# Nanobody Design Against HemY: A Mutation-by-Mutation Workshop

The target is heme biosynthesis protein HemY from a Tissierellia bacterium; the sequence may be one domain of it.

Target sequence: MLINTTKETVDEIKKVIEEYPEEGSCVRIFLAGMGCSGPAFGLALDERGEKDLYYESEGQGFVMESSFYEEYGDFNIEYADGGYIVRPVNAPAAFNGCASCAGGCN

Starting design, a nanobody numbered sequentially along the chain: QVQLQESGGGLVQAGGSLRLSCAASGSTISRYSVGWYRQAPGKEREFVAGISKRGITDYADSVKGRFTISRDNDTVYLQMNSLKPEDTAVYYCAAIRVELGSPPERKEYWGQGTQVTVSS

Backbone model:
């Protein structure tokens, strides 16, 4: 498991960890929902559990379930414009091949 | 994303006991702090007991010494002893975690509730 992030992103994450120290010192990547553009991902504070993969990037621990990693693979995580962008390194195969930015395919 | 289901409610005589359970689907409940809350007719929902991811517990003064919250990897339990008519309410479990965003948020995921009725 690899998580690509930046020092700037980790600095923002650590501010949140300091504000909520009881919530855990790791960042969990999770499925937040399914949109018309495919899955949406989120980040939560957590501890490493028994079924988790662990990776440290820029001095921050990240976790996800092993079954989640089998489906989505490695992630890019960036803090930009006051929010987190959380995306698989590779495009999900769940898209049915339509051009995503060309006005929809439904 | 996480969906909670309470169980174990029912009718019991004053002085009796019940054990409530809270189970999750869509995610593992061990990833959340869990609280039990209750709401009697015509009243506001109130905190009853909570348990952190690491097992640290907290209780409302009205239930201390009578109620015990505990957890395993799959389930959170509320053992209710020495029940009183005042404990009659719908009991809800809530799973709580901090999700990152702008700003970060304590997200709450609620069950549908289970009725507890204590007759005198």
């Amino acid at each position: 498991m690899l998580i690509n992030t930046t020092k700037e992103t980790v600095d923002e994450i650590k501010k949140v960890i300091e504000e909520y120290p009881e919530e855990g010192s790791c960042v969990r990547i999770f499925l937040a929902g399914m949109g018309c553009s495919g899955p949406a991902f989120g980040l939560a504070l957590d501890e490493r559990g028994e079924k988790d993969l662990y990776y440290e990037s820029e001095g921050q621990g990240f976790v996800m379930e092993s079954s989640f990693y089998e489906e989505y693979g490695d992630f890019n995580i960036e803090y930009a414009d006051g929010g987190y962008i959380v995306r698989p390194v590779n495009a999900p195969a769940a898209f049915n091949g339509c051009a995503s930015c060309a006005g929809g395919c439904n | 994303q996480v969906q909670l289901q309470e169980s174990g409610g029912g009718l019991v005589q004053a002085g009796g006991s019940l054990r409530l359970s809270c189970a999750a689907s869509g995610s593992t409940i061990s990833r959340y702090s869990v609280g039990w809350y209750r709401q009697a007719p015509g009243k506001e929902r109130e905190f009853v007991a909570g348990i952190s991811k690491r097992g640290i517990t907290d209780y409302a003064d009205s239930v201390k010494g009578r109620f015990t919250i505990s957890r395993d990897n799959d389930t959170v339990y509320l053992q209710m002893n020495s029940l009183k008519p005042e404990d009659t309410a719908v009991y809800y479990c809530a799973a709580i975690r901090v999700e990152l965003g702008s700003p970060p948020e304590r997200k709450e995921y609620w069950g549908q509730g289970t009725q507890v009725t204590v007759s005198s």

All structures and outcomes here are computed predictions, not laboratory measurements.

## Arg106 to Gln

Q: In CDR3, the binder's Arg106 packs against the target's Tyr20 and forms salt bridges with its Glu22 and Glu23. What happens when Arg106 becomes Gln, which is polar but uncharged?

A: The mutation is predicted to be tolerated: the design scores about level with the template, which stays as it was. Gln106 still packs on Tyr20 but loses both salt bridges, while the backbone of the binder's Val98 gains a hydrogen bond to Glu23. Perhaps the packing matters more here than the charge.

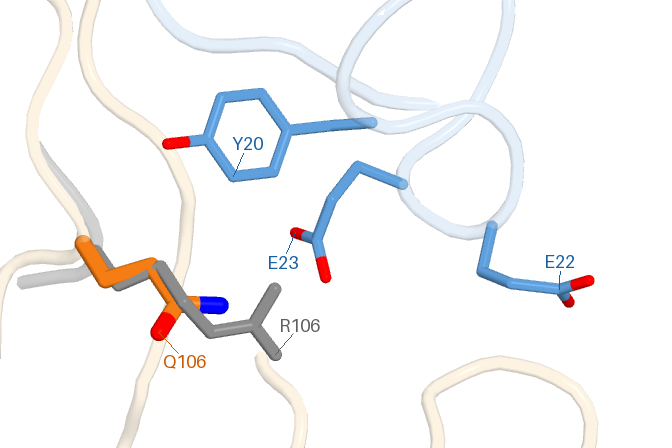
Arg106 to Gln, with the old side chain in gray, the new one in orange and the target's Tyr20, Glu22 and Glu23 in blue. Throughout, dashed lines are the polar contacts of just the one model drawn; the text goes by what most predictions agree on, which may be fewer bonds.

## Ser102 to Val

Q: The side chain of Ser102, also in CDR3, hydrogen-bonds to the backbone of the target's Gly82 and rests against that loop residue. Can Val, which cannot make such a bond, replace it?

A: This design ranks better and becomes the new template. Oddly, Val102 makes no lasting contact of its own, and the model also loses Pro104's packing on Val16 and Arg106's salt bridges. The contacts do not explain the gain.

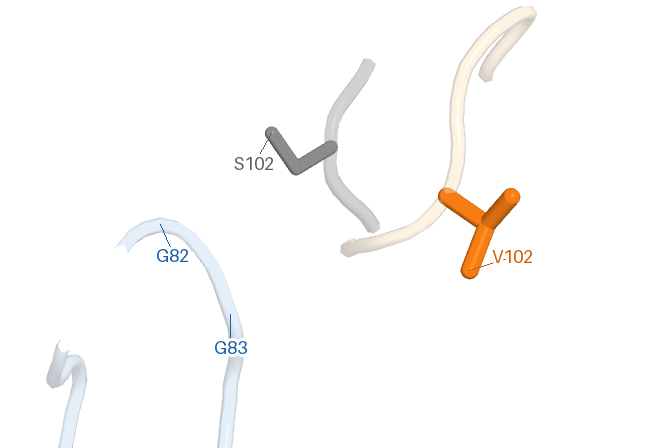
Ser102 to Val beside the target's Gly82 and Gly83.

## Ser30 to Arg

Q: Ser30 sits in CDR1 and has no lasting contact with the target. Does a long, positively charged Arg add anything there?

A: The design scores about the same as the template, so the mutation is not carried forward. Arg30 does form a salt bridge with the target's Glu65. The neighboring Arg31 already pairs with that same acid, which may be why a second positive charge adds so little.

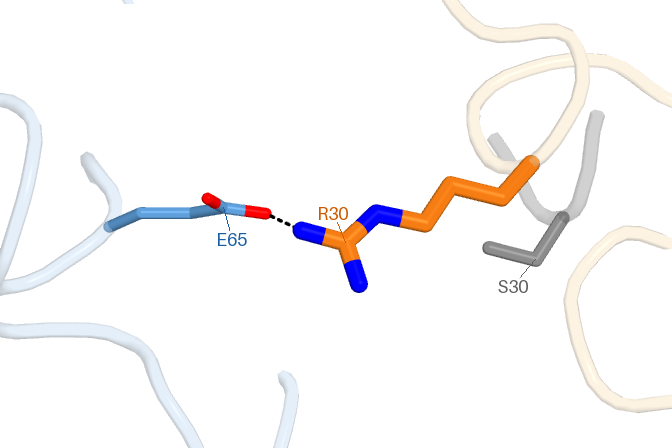
Ser30 to Arg beside the target's Glu65.

## Arg54 to Gly, Leu100 to Arg, Gly101 to Tyr and Arg106 to Ile

Q: Here Arg54 in CDR2 packs on the target's Glu47, and three CDR3 residues change with it. Leu100 packs among Ile13, Val16, Val27, Leu43, Leu45 and Tyr84, and its backbone pairs with Leu43's. Gly101 only grazes Tyr84, and Arg106 packs on Tyr20. How does the design fare with all four mutations?

A: It ranks far worse, and the template stays. The model finds no placement it trusts, so there are no new contacts to interpret. A charged Arg100 among nonpolar target residues is a plausible problem, but four mutations arrive together and none can be singled out.

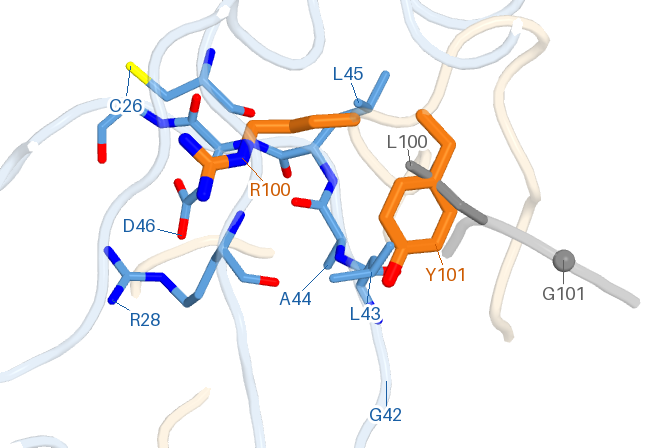
Leu100 to Arg and Gly101 to Tyr, laid onto the earlier design's pose, near target residues including Arg28, Leu43, Leu45 and Glu47.

## Ser33 to Arg, Arg97 to Ile, Val98 to Lys and Leu100 to Asp

Q: Ser33 in CDR1 has no steady contact. In CDR3, Arg97 packs on the target's Phe30 and Ala44, Val98 packs on Tyr20, Glu23 and Leu45 while pairing backbones with Leu45, and Leu100 fills the nonpolar patch already described. What do these four mutations do together?

A: The combination is predicted to be severely damaging, and the template is unchanged. Again the model offers no dependable pose. Lys98 and Asp100 both put charge where nonpolar side chains had packed, which may be costly, though the blame cannot be divided.

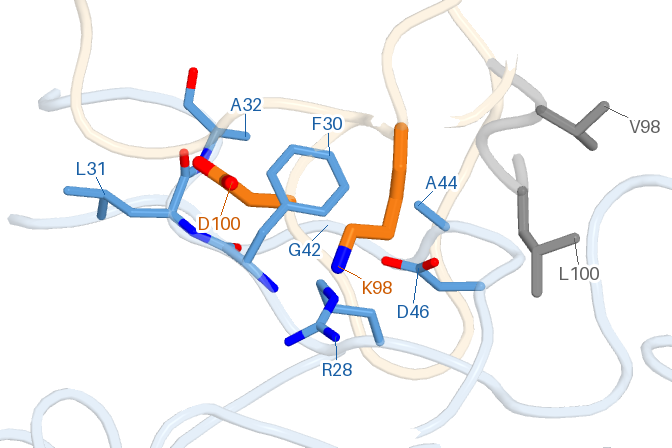
Leu100 to Asp and Val98 to Lys, laid onto the earlier design's pose, near the target's Phe30, Ala44 and Asp46.

## Leu100 to Arg

Q: Now Leu100 changes alone. The template's Leu touches the target's Ile13 and Val16 on a helix and Val27, Leu43, Leu45 and Tyr84 on strands, and its backbone pairs with Leu43's. Can Arg take this place?

A: No: the design scores far below the template, which stays. The predicted pose is lost, so Arg100's contacts cannot be read. With nothing else altered, this mutation accounts for the drop by itself, probably because a charged side chain is poorly suited to nonpolar surroundings.

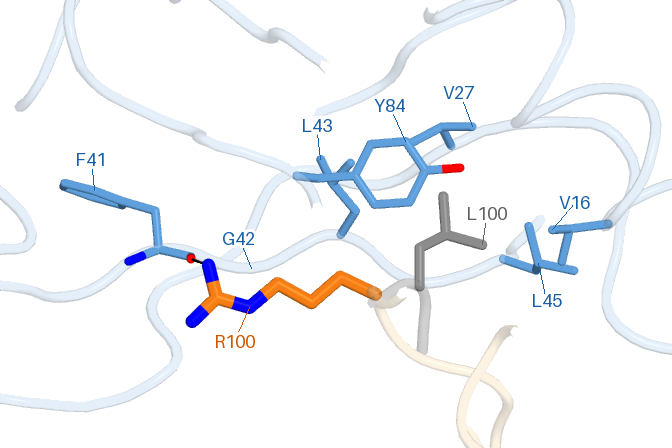
Leu100 to Arg near the target's Val16, Val27, Leu43, Leu45 and Tyr84.

## Ser33 to Asp, Arg54 to Ser, Leu100 to Gly and Arg106 to Tyr

Q: Ser33 still lacks a steady contact, Arg54 packs on the target's Glu47, Leu100 occupies the nonpolar patch, and Arg106 packs on Tyr20. What if Leu100 is cut back to Gly while the other three change too?

A: The design ranks far worse, and the template holds. No reliable pose emerges. Gly100 has no side chain to fill the space Leu occupied, a likely contributor, but the other three mutations may also play a part.

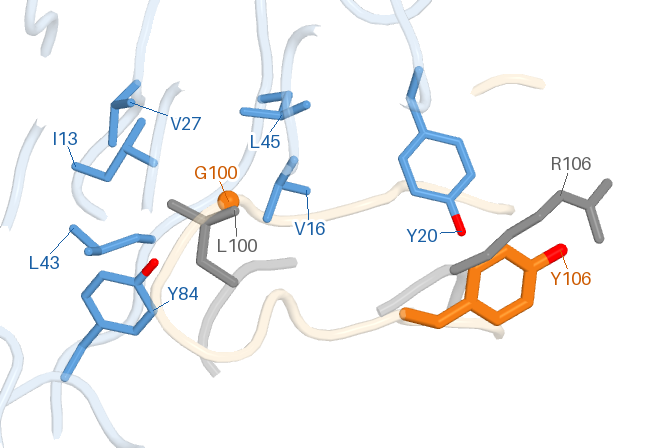
Leu100 to Gly and Arg106 to Tyr, laid onto the earlier design's pose, near the target's Ile13, Val16, Tyr20, Leu43 and Tyr84.

## Arg31 to Phe, Arg54 to Lys, Gly101 to Thr and Pro104 to Ala

Q: In CDR1, Arg31 packs on the target's Arg28 and Glu65 and has salt bridges with Asp46 and Glu65, yet its charge also lies close to Arg28's like charge. Arg54 packs on Glu47, Gly101 grazes Tyr84, and Pro104 has no steady contact. What does this set of mutations do?

A: It is predicted to be advantageous, and all four mutations enter the template. Phe31 keeps the packing on Arg28 and Glu65, Lys54 adds a salt bridge with Glu47, and Ala104 packs on Val16. Thr101 still only grazes Tyr84, while Val102 now packs on Gly82 and Tyr84. Removing the like charge near Arg28 may help, but the credit is shared.

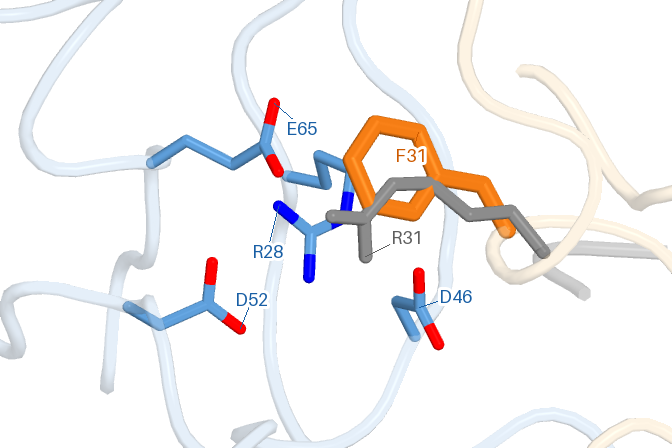
Arg31 to Phe near the target's Arg28, Asp46, Asp52 and Glu65.

## Phe31 to Leu, Lys53 to Gly, Val98 to Met and Leu100 to Phe

Q: Phe31 packs on the target's Arg28 and Glu65. In CDR2, Lys53 forms a salt bridge with Asp46, and its side chain hydrogen-bonds to Glu23's backbone. Val98 and Leu100 hold their nonpolar sites. Do these replacements serve as well?

A: The design scores far below the template, which is kept. Met98 and Phe100 preserve nearly all the old packing and backbone pairing. Leu31, however, shifts to Asp46, and Gly53 touches nothing steadily. Losing Lys53's positive charge is a likely factor, though not an isolated one.

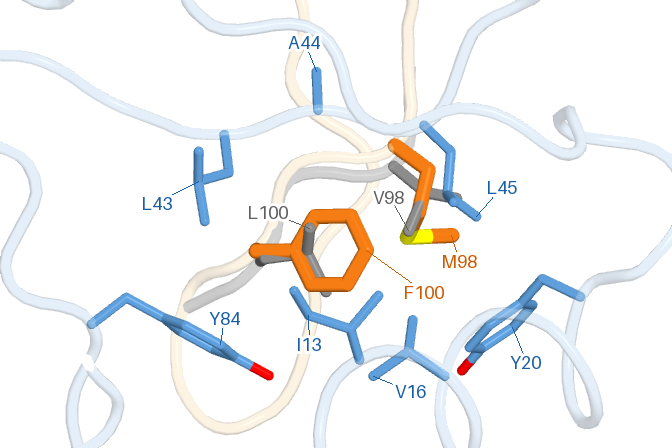
Leu100 to Phe and Val98 to Met near the target's Ile13, Tyr20, Leu43, Leu45 and Tyr84.

## Thr28 to Val, Ile29 to Leu, Ser30 to Arg and Tyr32 to Phe

Q: All four mutations fall in CDR1. Thr28 lightly touches the target's Glu65, while Ile29, Ser30 and Tyr32 make no steady contact. Can changing residues so little engaged with the target matter?

A: Yes, this design ranks better and becomes the template. Arg30 forms a salt bridge with Glu65, while Val28, Leu29 and Phe32 make no steady contact. With Phe31 now its neighbor, Arg30 may be filling a charge role that Arg31 used to hold, but the group does not show which mutation helps.

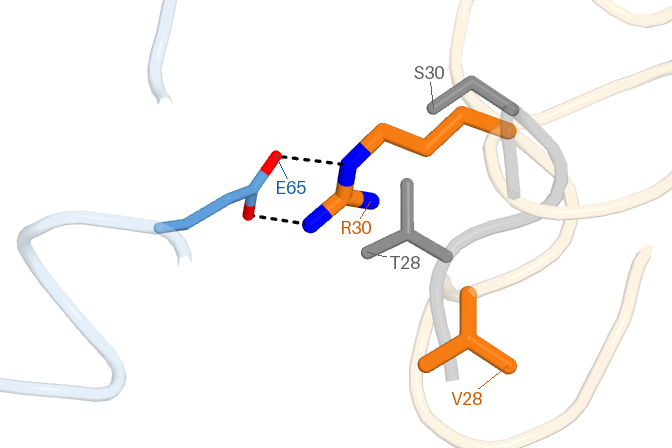
Ser30 to Arg and Thr28 to Val beside the target's Glu65.

## Glu99 to Lys

Q: Glu99 in CDR3 packs on the target's Phe30, a strand residue. What follows from reversing its charge with Lys?

A: The design ranks worse, and the template stays. Lys99 still packs on Phe30, and nearby Leu100 merely swaps contact with Ala44 for contact with Val27. The charge reversal is the obvious difference, but the contacts do not show why it should hurt.

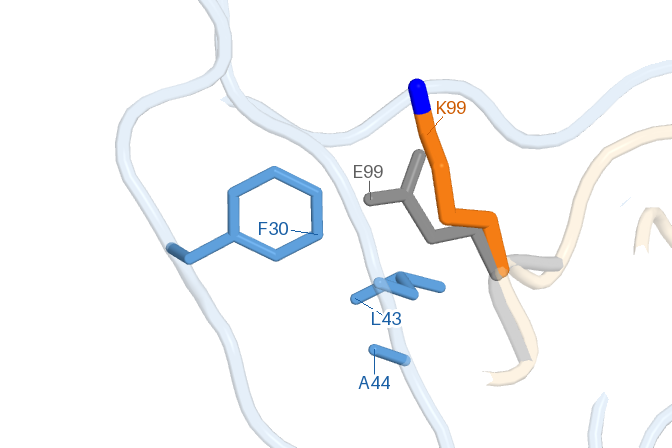
Glu99 to Lys near the target's Phe30, Leu43 and Ala44.

## Phe31 to Trp, Lys53 to Glu, Arg97 to Gly and Val98 to Ala

Q: Phe31 packs on the target's Arg28 and Glu65, Lys53 packs on and pairs with Asp46, Arg97 packs on Phe30 and Ala44, and Val98 packs on Tyr20, Glu23 and Leu45. How does this mixture of larger, smaller and oppositely charged residues perform?

A: It is predicted to be highly damaging, so the template remains. No trustworthy pose appears. Glu53 would place a negative charge where Lys had faced the acidic Asp46, a probable cost, but the four effects cannot be separated.

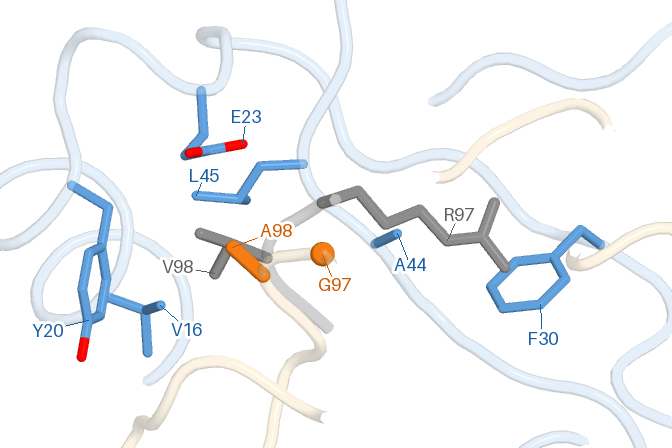
Val98 to Ala and Arg97 to Gly near the target's Tyr20, Glu23, Phe30, Ala44 and Leu45.

## Lys53 to Pro

Q: Lys53 is now tested alone. In CDR2 it packs on the target's Asp46 and forms a salt bridge with it. Can uncharged Pro stand in?

A: The design scores far below the template, which does not change. Pro53 retains only a faint touch on Asp46. The loss of the positive charge that had paired with this acid is the likeliest reason.

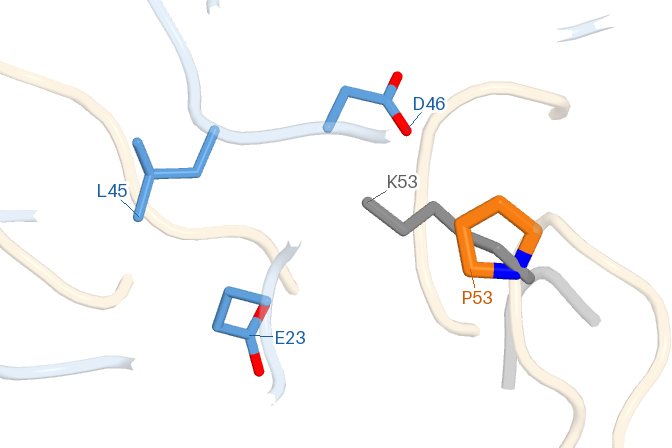
Lys53 to Pro near the target's Glu23, Leu45 and Asp46.

## Lys54 to Arg, Leu100 to Met, Thr101 to Met and Val102 to Ser

Q: Lys54 packs on and pairs with the target's Glu47, Leu100 fills the nonpolar patch, Thr101 skims Tyr84, and Val102 packs on Gly82 and Tyr84. Are these mostly conservative mutations acceptable?

A: Together they rank worse, and the template stays. Met100 keeps most of Leu's contacts and Met101 changes little, but Arg54 has only a slight touch on Glu47. Ser102 regains a side-chain hydrogen bond to Gly82's backbone while giving up the packing on Tyr84. That lost nonpolar packing may contribute.

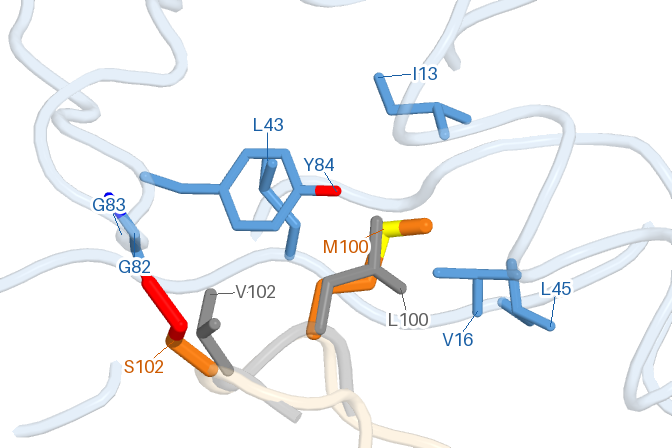
Leu100 to Met and Val102 to Ser near the target's Ile13, Val16, Leu43, Gly82 and Tyr84.

## Val98 to Leu, Glu99 to Phe, Leu100 to Trp and Ala104 to Leu

Q: Every replacement here is nonpolar and bulky. Val98 packs on the target's Tyr20, Glu23 and Leu45, Glu99 on Phe30, Leu100 across the nonpolar patch, and Ala104 on Val16. Is more greasy bulk better?

A: Not in this combination: it ranks far worse, leaving the template in place. The model gives no pose worth reading. The added size may simply not fit, though no single mutation can be held responsible.

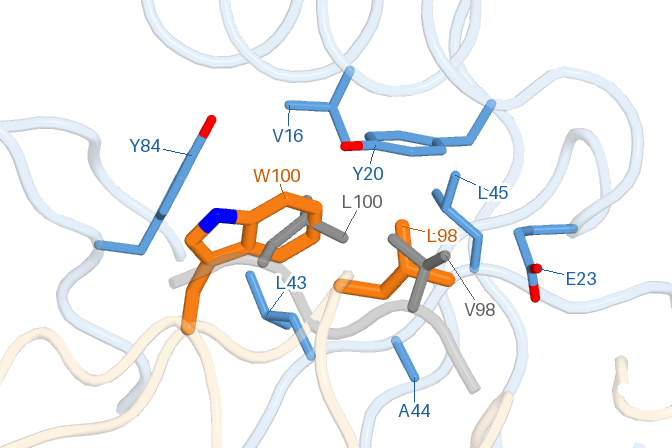
Leu100 to Trp and Val98 to Leu near the target's Val16, Tyr20, Leu43, Leu45 and Tyr84.

## Phe31 to Arg, Lys54 to Arg, Val102 to Ser and Arg106 to Pro

Q: Three of these mutations restore starting residues; Pro106 is new. Phe31 packs on the target's Arg28 and Glu65, Lys54 pairs with Glu47, Val102 packs on Gly82 and Tyr84, and Arg106 packs on Tyr20. What does the set do?

A: The design scores far below the template, which is retained. Yet Arg31 forms salt bridges with Asp46 and Glu65, Arg54 keeps its pairing with Glu47, Ser102 hydrogen-bonds to Gly82's backbone, and Pro106 still packs on Tyr20. Arg31's like charge near Arg28 may hurt, but the contacts do not account for so large a fall.

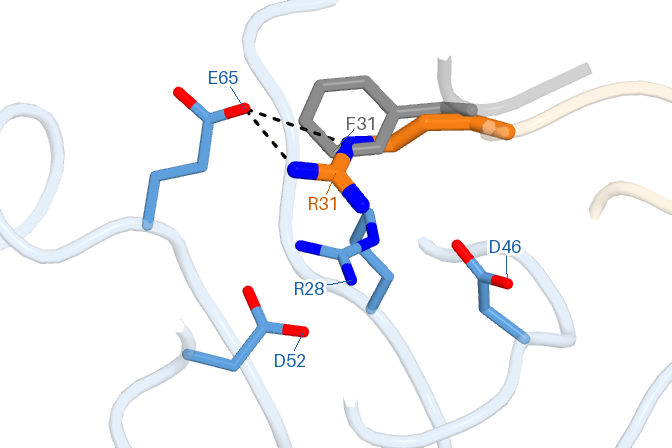
Phe31 to Arg near the target's Arg28, Asp46, Asp52 and Glu65.

## Lys54 to Arg, Ile56 to Ser, Thr101 to Ser and Val102 to Trp

Q: Lys54 packs on and pairs with the target's Glu47, Ile56 in CDR2 has no steady contact, Thr101 brushes Tyr84, and Val102 packs on Gly82 and Tyr84. Does a large aromatic residue at 102 improve matters?

A: This set ranks worse, and the template stands. Arg54 keeps the salt bridge but not the packing, and Ser56 and Ser101 behave much as before. Trp102 packs on Gly82 and its side chain hydrogen-bonds to that residue's backbone, but it no longer packs on Tyr84, perhaps because of its size.

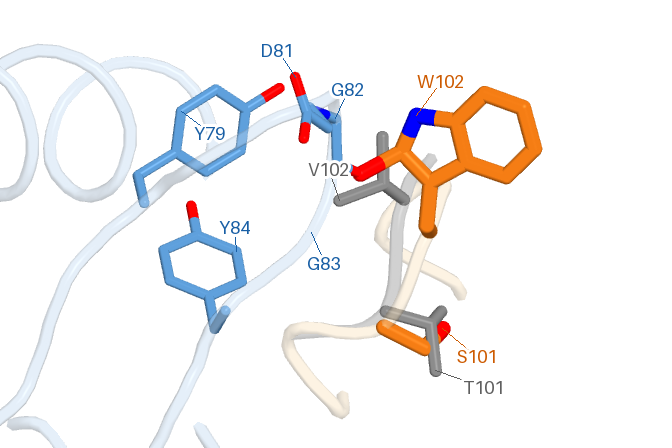
Val102 to Trp and Thr101 to Ser near the target's Tyr79, Asp81, Gly82 and Tyr84.

## The Best Design

The best design is the template formed by the four CDR1 mutations at 28, 29, 30 and 32. It ranks far better than the starting design, and its modelled interface is confident.

Best design sequence: QVQLQESGGGLVQAGGSLRLSCAASGSVLRFFSVGWYRQAPGKEREFVAGISKKGITDYADSVKGRFTISRDNDTVYLQMNSLKPEDTAVYYCAAIRVELTVPAERKEYWGQGTQVTVSS

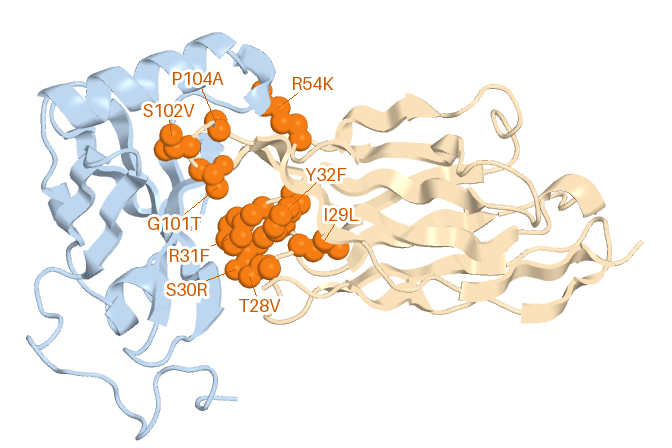
The whole final complex, with the target in pale blue, the binder in pale orange and the side chains that differ from the start as orange spheres.

## What This Target Wants From a Binder

The predictions favor a nonpolar CDR3 core flanked by positive charge. Leu100 is central: it should stay nonpolar and moderate in size. Arg fails there alone, and every group that changes Leu100 falls short, including those with Phe, Met or Trp. Val98 beside it also looks best left alone, though it was never tested singly.

Lys53 needs its positive charge facing the target's Asp46. Pro fails alone, and the groups with Gly or Glu fail too. Lys54 suits Glu47, but its advantage over Arg is unproven. Arg30 can pair with Glu65, though it adds little while Arg31 is present. At 31, Phe belongs to a successful group, and the groups replacing it with Leu, Trp or Arg all do worse.

Val102 outranks Ser on its own, for reasons the contacts leave unclear. Glu99 is better kept than reversed to Lys. Arg97 packs on Phe30 and Ala44, and small Ala104 on Val16, but neither role is isolated. Position 106 is more forgiving: Gln is tolerated, and packing on Tyr20 seems to be the useful part.

Above all, avoid charge at 100 and the loss of positive charge at 53, and be wary of adding bulk across CDR3.